Reading the interface of a minibinder and an acetyltransferase

A tryptophan, with a second tryptophan beside it, marks one loop of the binding site on our target, an N-acetyltransferase domain-containing protein. Its partner is a minibinder of 69 residues. All structures and binding outcomes here are computed predictions, and none comes from an experiment.

Target sequence: MYTYKLQHEQPICVEKIKKLYDSVGWWPERKEVDIQKMLKNSIAIGVWEENELIGFARVVTDGVFRAYIEDVVVHESVRNKGIGEKMLTLLLQEVSHIDIVSLFCGEKLIKFYGEQQFKATKQIVMHRNQIVKE

Starting binder: QRPEFLSEEQWQRFQELAEKDQKALGRYQAELLKEFDARGPSPAERRNFERMLRFRQEETGAGSAAVDQ

A model of the two together, with the target as the first chain:
């Protein structure tokens, strides 16, 4: 049985998030203090099987005009059970008042996100390579 | 383009894993970070190394979704 909880309903501890990230090879460099700051500045949802975090997703937003979906992950052991779709549906309800909700994805995910009414556009994503100079 | 902080061997292995196995890539990046820290980098070097790893994660699609195999 899977329980879907926003982080304000059930806190999500950093160690469980790191464990879930590790299981999919994401973000190995993120420090616990920075993940805590990330959570403080995100609307986040956890999916639980008893005391195990098996799903996570978050939103970065100004609360009015823009929201970005980030870090949508379901543990590999429980995939293909509709968990990702339900987690997203619940998370999107939390941002229904925001003008535009966006995400970045590769072509393989267009159909998955399309089921949540996301539509690919002709806009190009550009990432700036941030460096610190001495 | 090979990142400044990686040897040719490290960069080749990085690219190989990035194409085939995101989970193994994540573990390798953690090893790289551990080895880098052992060299005693300056705070600026350490921050730039972290940013390089995050940028490469972004390029492989980390954070988009991991929902189906």
């Amino acid at each position: 049985m899977y329980t879907y909880k926003l982080q304000h309903e059930q806190p999500i501890c950093v160690e469980k998030i790191k464990k879930l990230y590790d299981s999919v090879g994401w973000w190995p460099e993120r420090k616990e203090v920075d993940i805590q700051k990330m959570l403080k500045n995100s609307i986040a949802i956890g999916v639980w099987e008893e005391n195990e975090l098996i799903g996570f997703a978050r939103v970065v937003t100004d609360g009015v005009f823009r929201a970005y979906i980030e870090d949508v992950v379901v543990h590999e052991s429980v995939r293909n059970k509709g968990i990702g779709e339900k987690m997203l549906t619940l998370l999107l309800q939390e941002v229904s008042h925001i003008d535009i909700v966006s995400l970045f994805c590769g072509e393989k995910l267009i159909k998955f996100y399309g089921e949540q009414q996301f539509k690919a556009t002709k806009q190009i994503v550009m990432h700036r390579n941030q460096i610190v100079k001495e | 383009q090979r990142p400044e902080f990686l040897s040719e061997e490290q960069w080749q292995r990085f690219q190989e894993l990035a194409e085939k196995d995101q989970k193994a890539l994540g573990r390798y990046q953690a090893e790289l970070l551990k080895e880098f820290d052992a060299r005693g980098p300056s705070p600026a070097e350490r921050r730039n190394f972290e940013r390089m790893l995050r940028f490469r994660q972004e390029e492989t699609g980390a954070g988009s979704a991991a929902v189906d195999q």

The binder's second helix lies along the target loop carrying Trp26 and Trp27. Its third helix meets that loop and the target's tail, from His127 to Glu134, while its closing loop runs past target Asp71 and Tyr113. Mutations are always in the binder. Each mutant is made from, and compared with, the best design so far, called the reference.

We begin with Gln22→Leu in the second helix. The glutamine rests against target Gly25 and Trp26 and hydrogen-bonds to the Gly25 backbone. This mutant scores far below the reference and has no reliable placement on the target. Leucine's side chain cannot form that bond, a plausible cause.

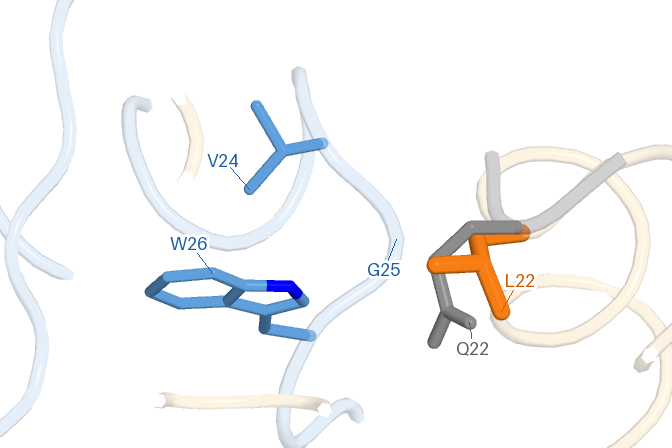
Gln22→Leu, with the old side chain in gray, the new one in orange, and target Val24, Gly25 and Trp26 in blue. These views use one predicted model apiece and draw its polar contacts as dashes; the description keeps to bonds found in a majority of the models.

Next, Phe55→Tyr in the third helix comes with Gly63→Ser in the closing loop. Phe55 touches target His127 and Asn129, and Gly63 makes a backbone-to-backbone hydrogen bond with target Asp71. The mutant is expected to be a weaker binder. Its position is too uncertain for contacts to explain why.

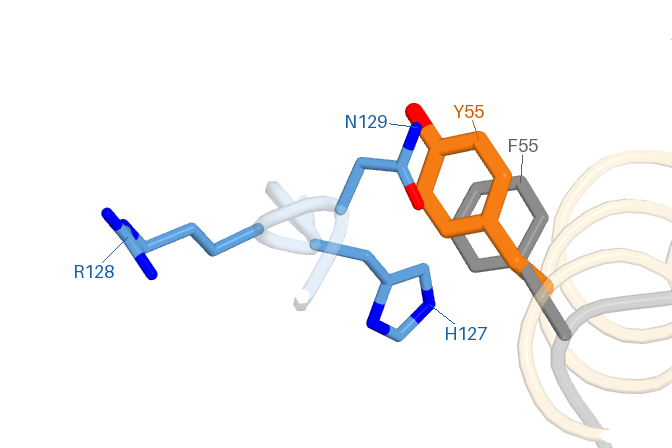
Phe55→Tyr beside target His127, Arg128 and Asn129.

Gly26→Glu and Leu33→Met both alter the second helix, where the glycine grazes target Gly25 and Pro28 and the leucine leans on target Glu29. The modelled interface deteriorates sharply, leaving no dependable pose. Glutamate may crowd the target loop, but the methionine could also be responsible.

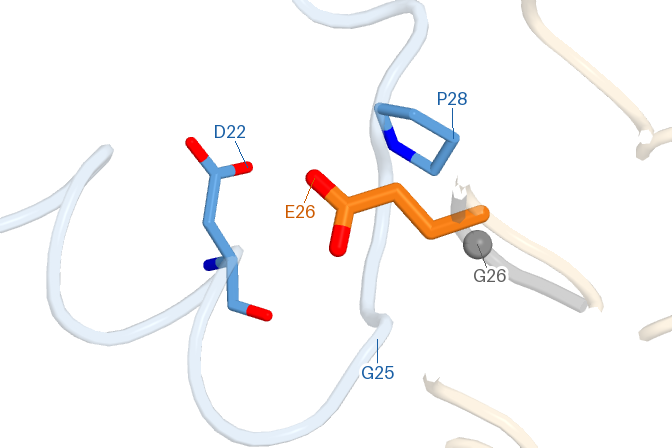
Gly26→Glu near target Asp22, Gly25 and Pro28.

Still working from the starting design, we take Lys23→Leu with Gln29→Met in the same helix. Lys23 lies against target Ser23 and Val24 and forms a salt bridge with Glu76, while Gln29 only brushes target Pro28. The pair scores above the reference and is carried forward. Leu23 keeps the packing without the salt bridge, and Met29 settles onto Pro28. Binder Gln57 gives up several loop contacts and gains a hydrogen bond to target Glu29. Nonpolar packing seems to suit this surface, though the credit cannot be divided.

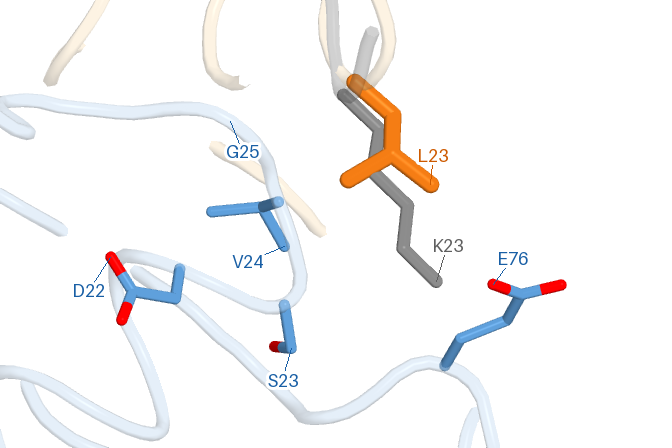
Lys23→Leu with target Ser23, Val24 and Glu76.

Arg47→Leu changes a third-helix residue that now has no stable target contact. It comes with Ser64→Gln in the closing loop, where serine touches target Cys105 and hydrogen-bonds to the Phe104 backbone. The modelled interface improves, and this mutant becomes the reference. Leu47 rests on target Val132. Gln64 lies against Phe104 and Cys105 and bonds to the target's Gly106 backbone, while its own backbone keeps a bond to Tyr113. The hydrophobic pairing, glutamine's longer reach, or both may help.

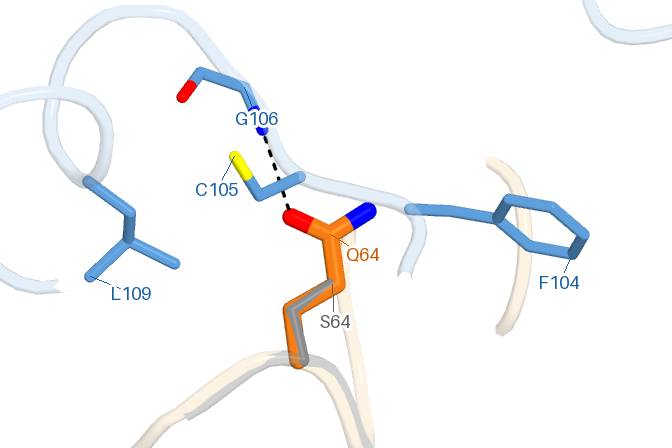
Ser64→Gln among target Phe104, Cys105, Gly106 and Leu109.

In Arg51→Asn, the outgoing third-helix arginine lies against target Gln130. This mutant is expected to be a stronger binder and takes over as the reference. Asn51 keeps the contact and adds a hydrogen bond to the Gln130 backbone, although binder Arg54 leaves target Trp27. The short amide probably fits the distance to the target's main chain.

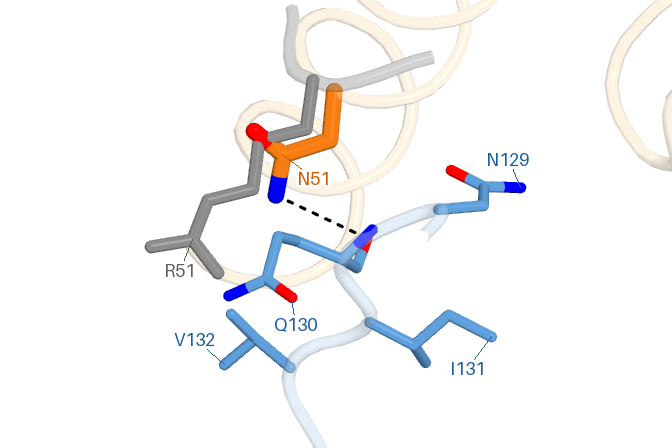
Arg51→Asn alongside target Asn129 to Val132.

Val67→Tyr replaces a closing-loop residue that touches target Phe112. The result scores below the reference. Tyrosine keeps that contact, reaches target Leu109 and hydrogen-bonds to the Gly84 backbone. These gains do not explain the decline, and they warn us that added contacts need not make a better design.

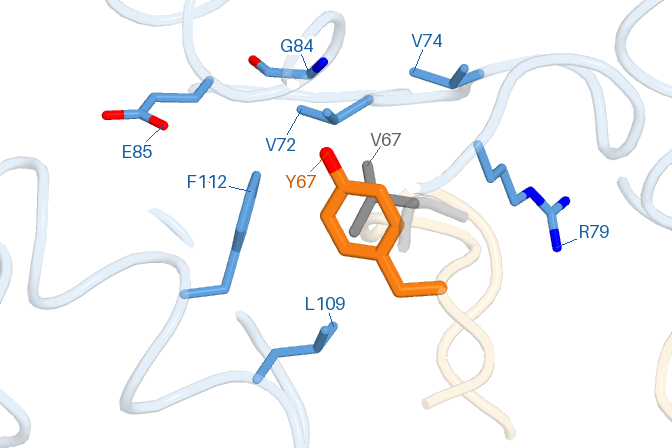
Val67→Tyr with target Gly84, Leu109 and Phe112.

Consider Gly63→Ala, at the glycine whose backbone pairs with target Asp71. The modelled interface deteriorates. Ala63 loses the hydrogen bond and takes over the packing against target Trp26 and Trp27 from binder Ala62. A single methyl group appears to shift the loop, perhaps because glycine allows backbone shapes that other residues resist.

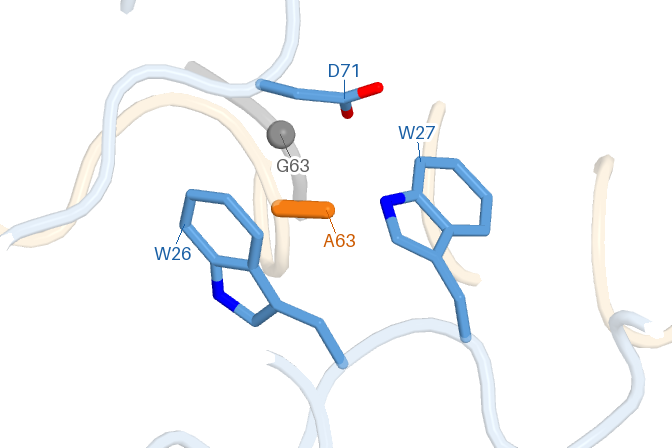
Gly63→Ala near target Trp26, Trp27 and Asp71.

Next door, Ala62→Lys changes the residue resting on both target tryptophans. The mutant is expected to be a much weaker binder. Lysine still touches both, but binder Gly63 loses its bond to target Asp71, and binder Gln64 leaves target Phe104. The long, charged side chain probably pushes the neighboring backbone out of place.

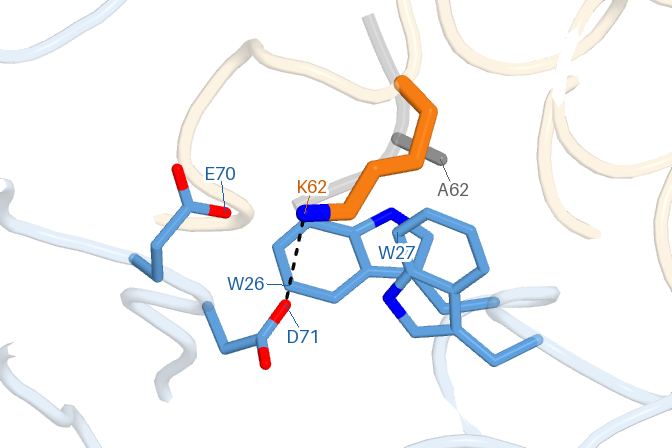
Ala62→Lys with target Trp26, Trp27, Glu70 and Asp71.

Ala62→Leu varies the same position, together with Arg54→Lys in the third helix, where arginine forms a salt bridge with target Glu29. The pair scores far below the reference. Lys54 touches Glu29 without the bridge, Leu62 finds no lasting contact, and binder Gly63 and Gln64 lose their bonds to target Asp71 and Gly106. Either the lost ion pair or the disturbed loop could be costly.

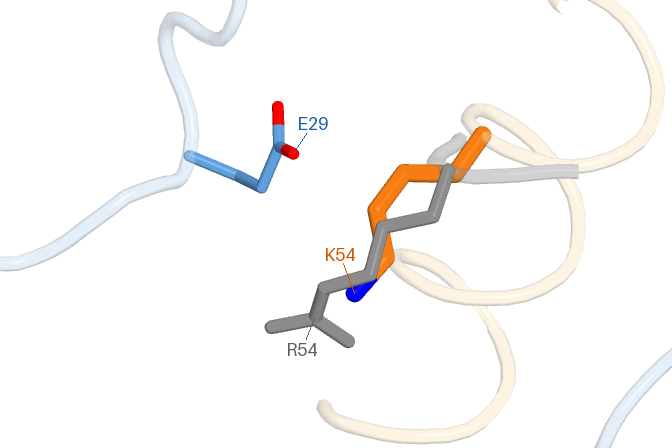
Arg54→Lys beside target Glu29.

Gln22→Pro and Ala62→Ser replace the hydrogen-bond partner of target Gly25 and the alanine on the tryptophans. A weaker binder is expected. Serine retains both tryptophan contacts, whereas proline only skims target Val24 and Gly25. Proline lacks the side-chain amide and tends to distort helices, so it is a natural suspect, though serine may contribute.

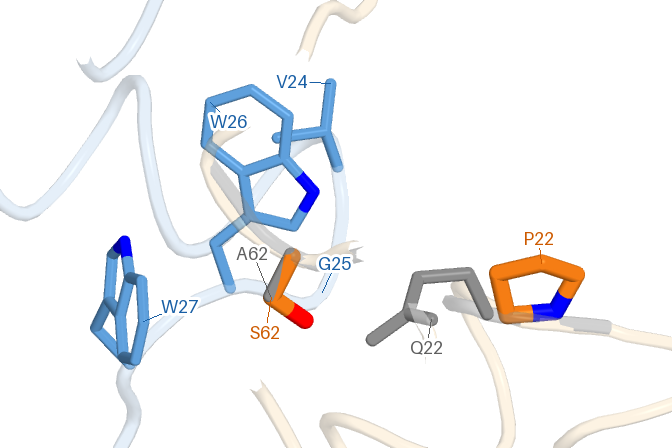
Ala62→Ser and Gln22→Pro around target Val24 to Trp27.

Now Phe55→Leu joins Gly63→Ala. In the reference, Phe55 spans target His127, Arg128 and Asn129, and Gly63 bonds to target Asp71. The modelled interface deteriorates greatly. Ala63 again displaces Ala62 from the tryptophans, Leu55 misses Arg128, and binder Asn51 loses its bond to target Gln130. Since Gly63→Ala alone costs less, removing the broad aromatic ring probably adds to the damage.

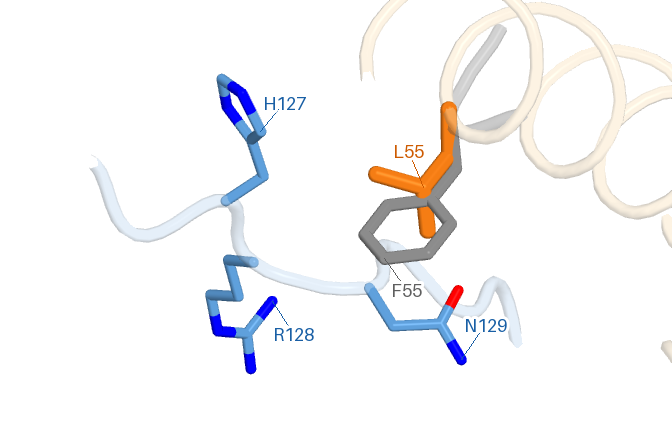
Phe55→Leu facing target His127, Arg128 and Asn129.

Gly63→Glu puts a charged side chain on the backbone partner of target Asp71. This scores far below the reference. Glu63 contacts target Lys108 instead, and binder Gln57 parts from target Trp27. As with alanine, a side chain seems to disrupt the backbone pairing, and repulsion from Asp71 may compound the problem.

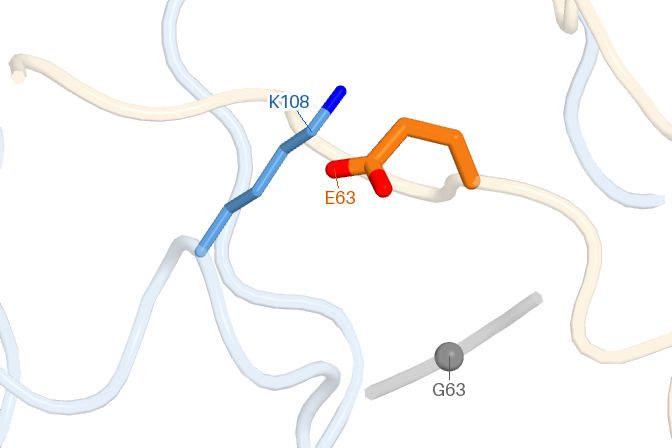
Gly63→Glu near target Lys108, with the old binder laid onto the new pose.

Glu45→Asp and Glu58→Asp shorten two acids in the third helix. Glu45 sits near the like charge of target Glu134, and Glu58 touches target His127. The mutant is expected to bind more weakly. Asp45 hardly reaches Glu134 and Asp58 gains a hydrogen bond to His127, while binder Asn51 loses its packing against target Gln130. These mixed changes offer no clear explanation.

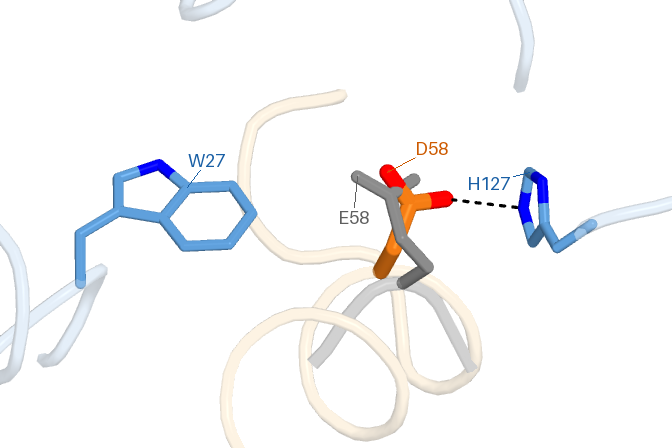
Glu58→Asp with target Trp27 and His127.

Ala30→Val, at a second-helix position just grazing target Pro28, accompanies Glu50→Arg in the third helix. Glu50 touches target Glu29 and forms a salt bridge with Lys31. Here the modelled interface deteriorates markedly. Val30 remains peripheral, and Arg50 trades the bridge for a hydrogen bond to the Glu29 backbone. Reversing the charge beside a lysine is a likely cost, but it is not tested alone.

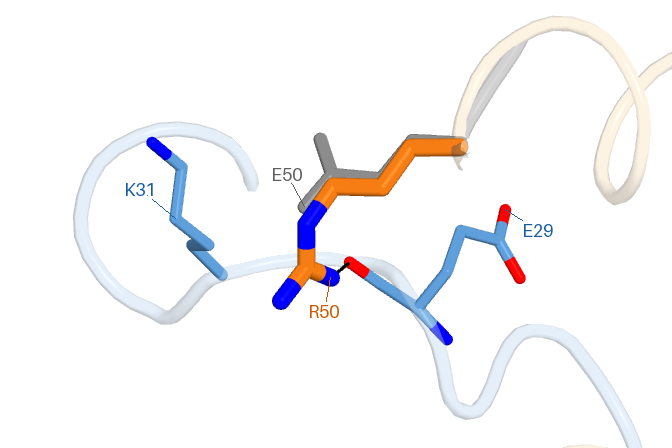
Glu50→Arg near target Glu29 and Lys31.

Ala44→Leu and Ala62→Leu enlarge two alanines, the first in the third helix against target Glu134 and the second on the tryptophans. A much weaker binder is predicted. Leu44 adds contact with target Val132, but binder Ser42 loses its hydrogen bond to Glu134, and Leu62 scarcely meets Trp27. This fits a size limit at position 62, without clearing Leu44.

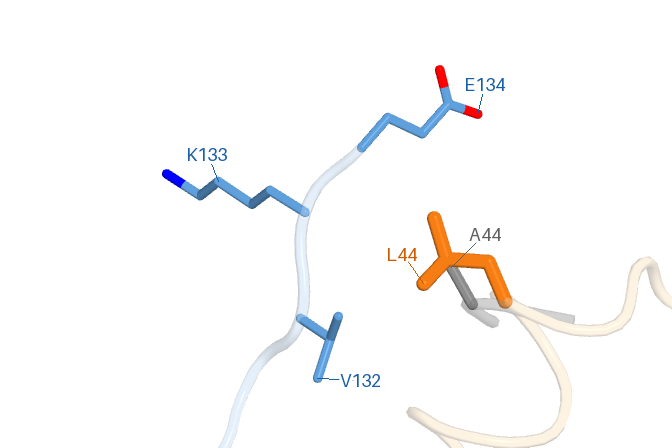
Ala44→Leu beside target Val132, Lys133 and Glu134.

Phe55→Val replaces the ring lying along target His127 to Asn129, while Ala65→Met changes a closing-loop residue touching target Leu109 and Tyr113. Together they score far below the reference. Met65 adds target Phe112 to its contacts, but Val55 has no consistent hold on the target. Losing the ring is a plausible cause, although methionine might also crowd the loop.

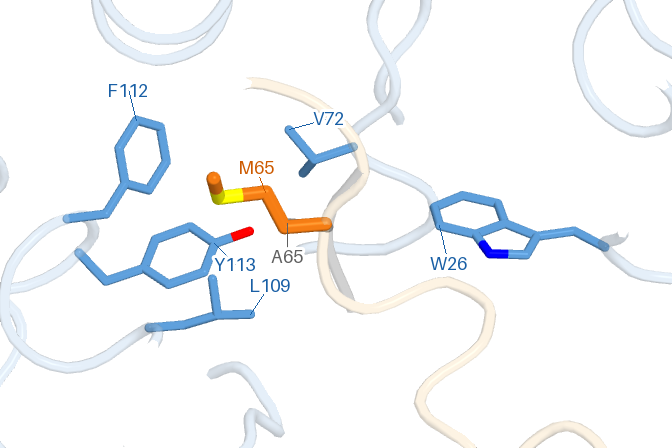
Ala65→Met among target Leu109, Phe112 and Tyr113.

The best design overall is the reference established by Arg51→Asn, which also carries Lys23→Leu, Gln29→Met, Arg47→Leu and Ser64→Gln. It is expected to be a much stronger binder than the starting design, and its interface is modelled with confidence.

Final binder: QRPEFLSEEQWQRFQELAEKDQLALGRYMAELLKEFDARGPSPAERLNFENMLRFRQEETGAGQAAVDQ

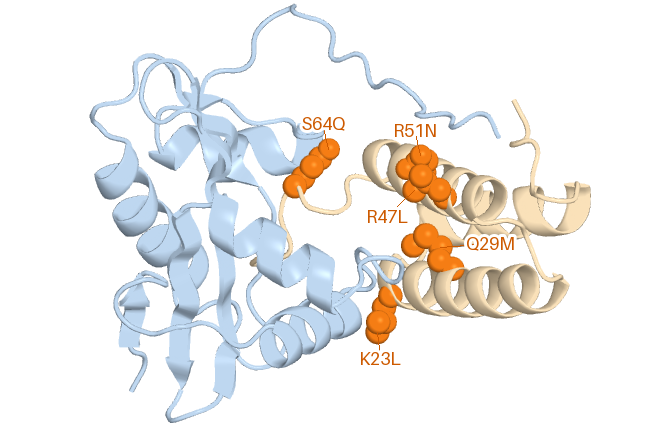
The final complex, with the target in pale blue, the binder in pale orange and the side chains that differ from the start as orange spheres.

What does this target want from a binder? In the binder's closing loop, the predictions favor a small alanine at 62 against the target tryptophans and glycine at 63 for backbone pairing with target Asp71. Binder Gln64, Ala65 and Val67 cover the target patch from Phe104 to Tyr113. Binder Ala66, never varied, adds backbone bonds to target Val72 and Val74.

Along the target's tail, they favor a short amide at binder position 51, the only gain traced to a single mutation, with phenylalanine at 55 and leucine at 47. Around the tryptophan loop, they favor a hydrogen-bonding glutamine at binder position 22, nonpolar side chains at 23 and 29, and Glu50 and Arg54 opposite target Lys31 and Glu29. Apart from 22 and 51, these helix preferences rest on paired mutations and are less certain.

The predictions argue against any side chain at 63, long ones at 62, tyrosine at 67 and loss of the amide at 22. More tentatively, they discourage replacing Phe55 or breaking the salt bridges at 50 and 54.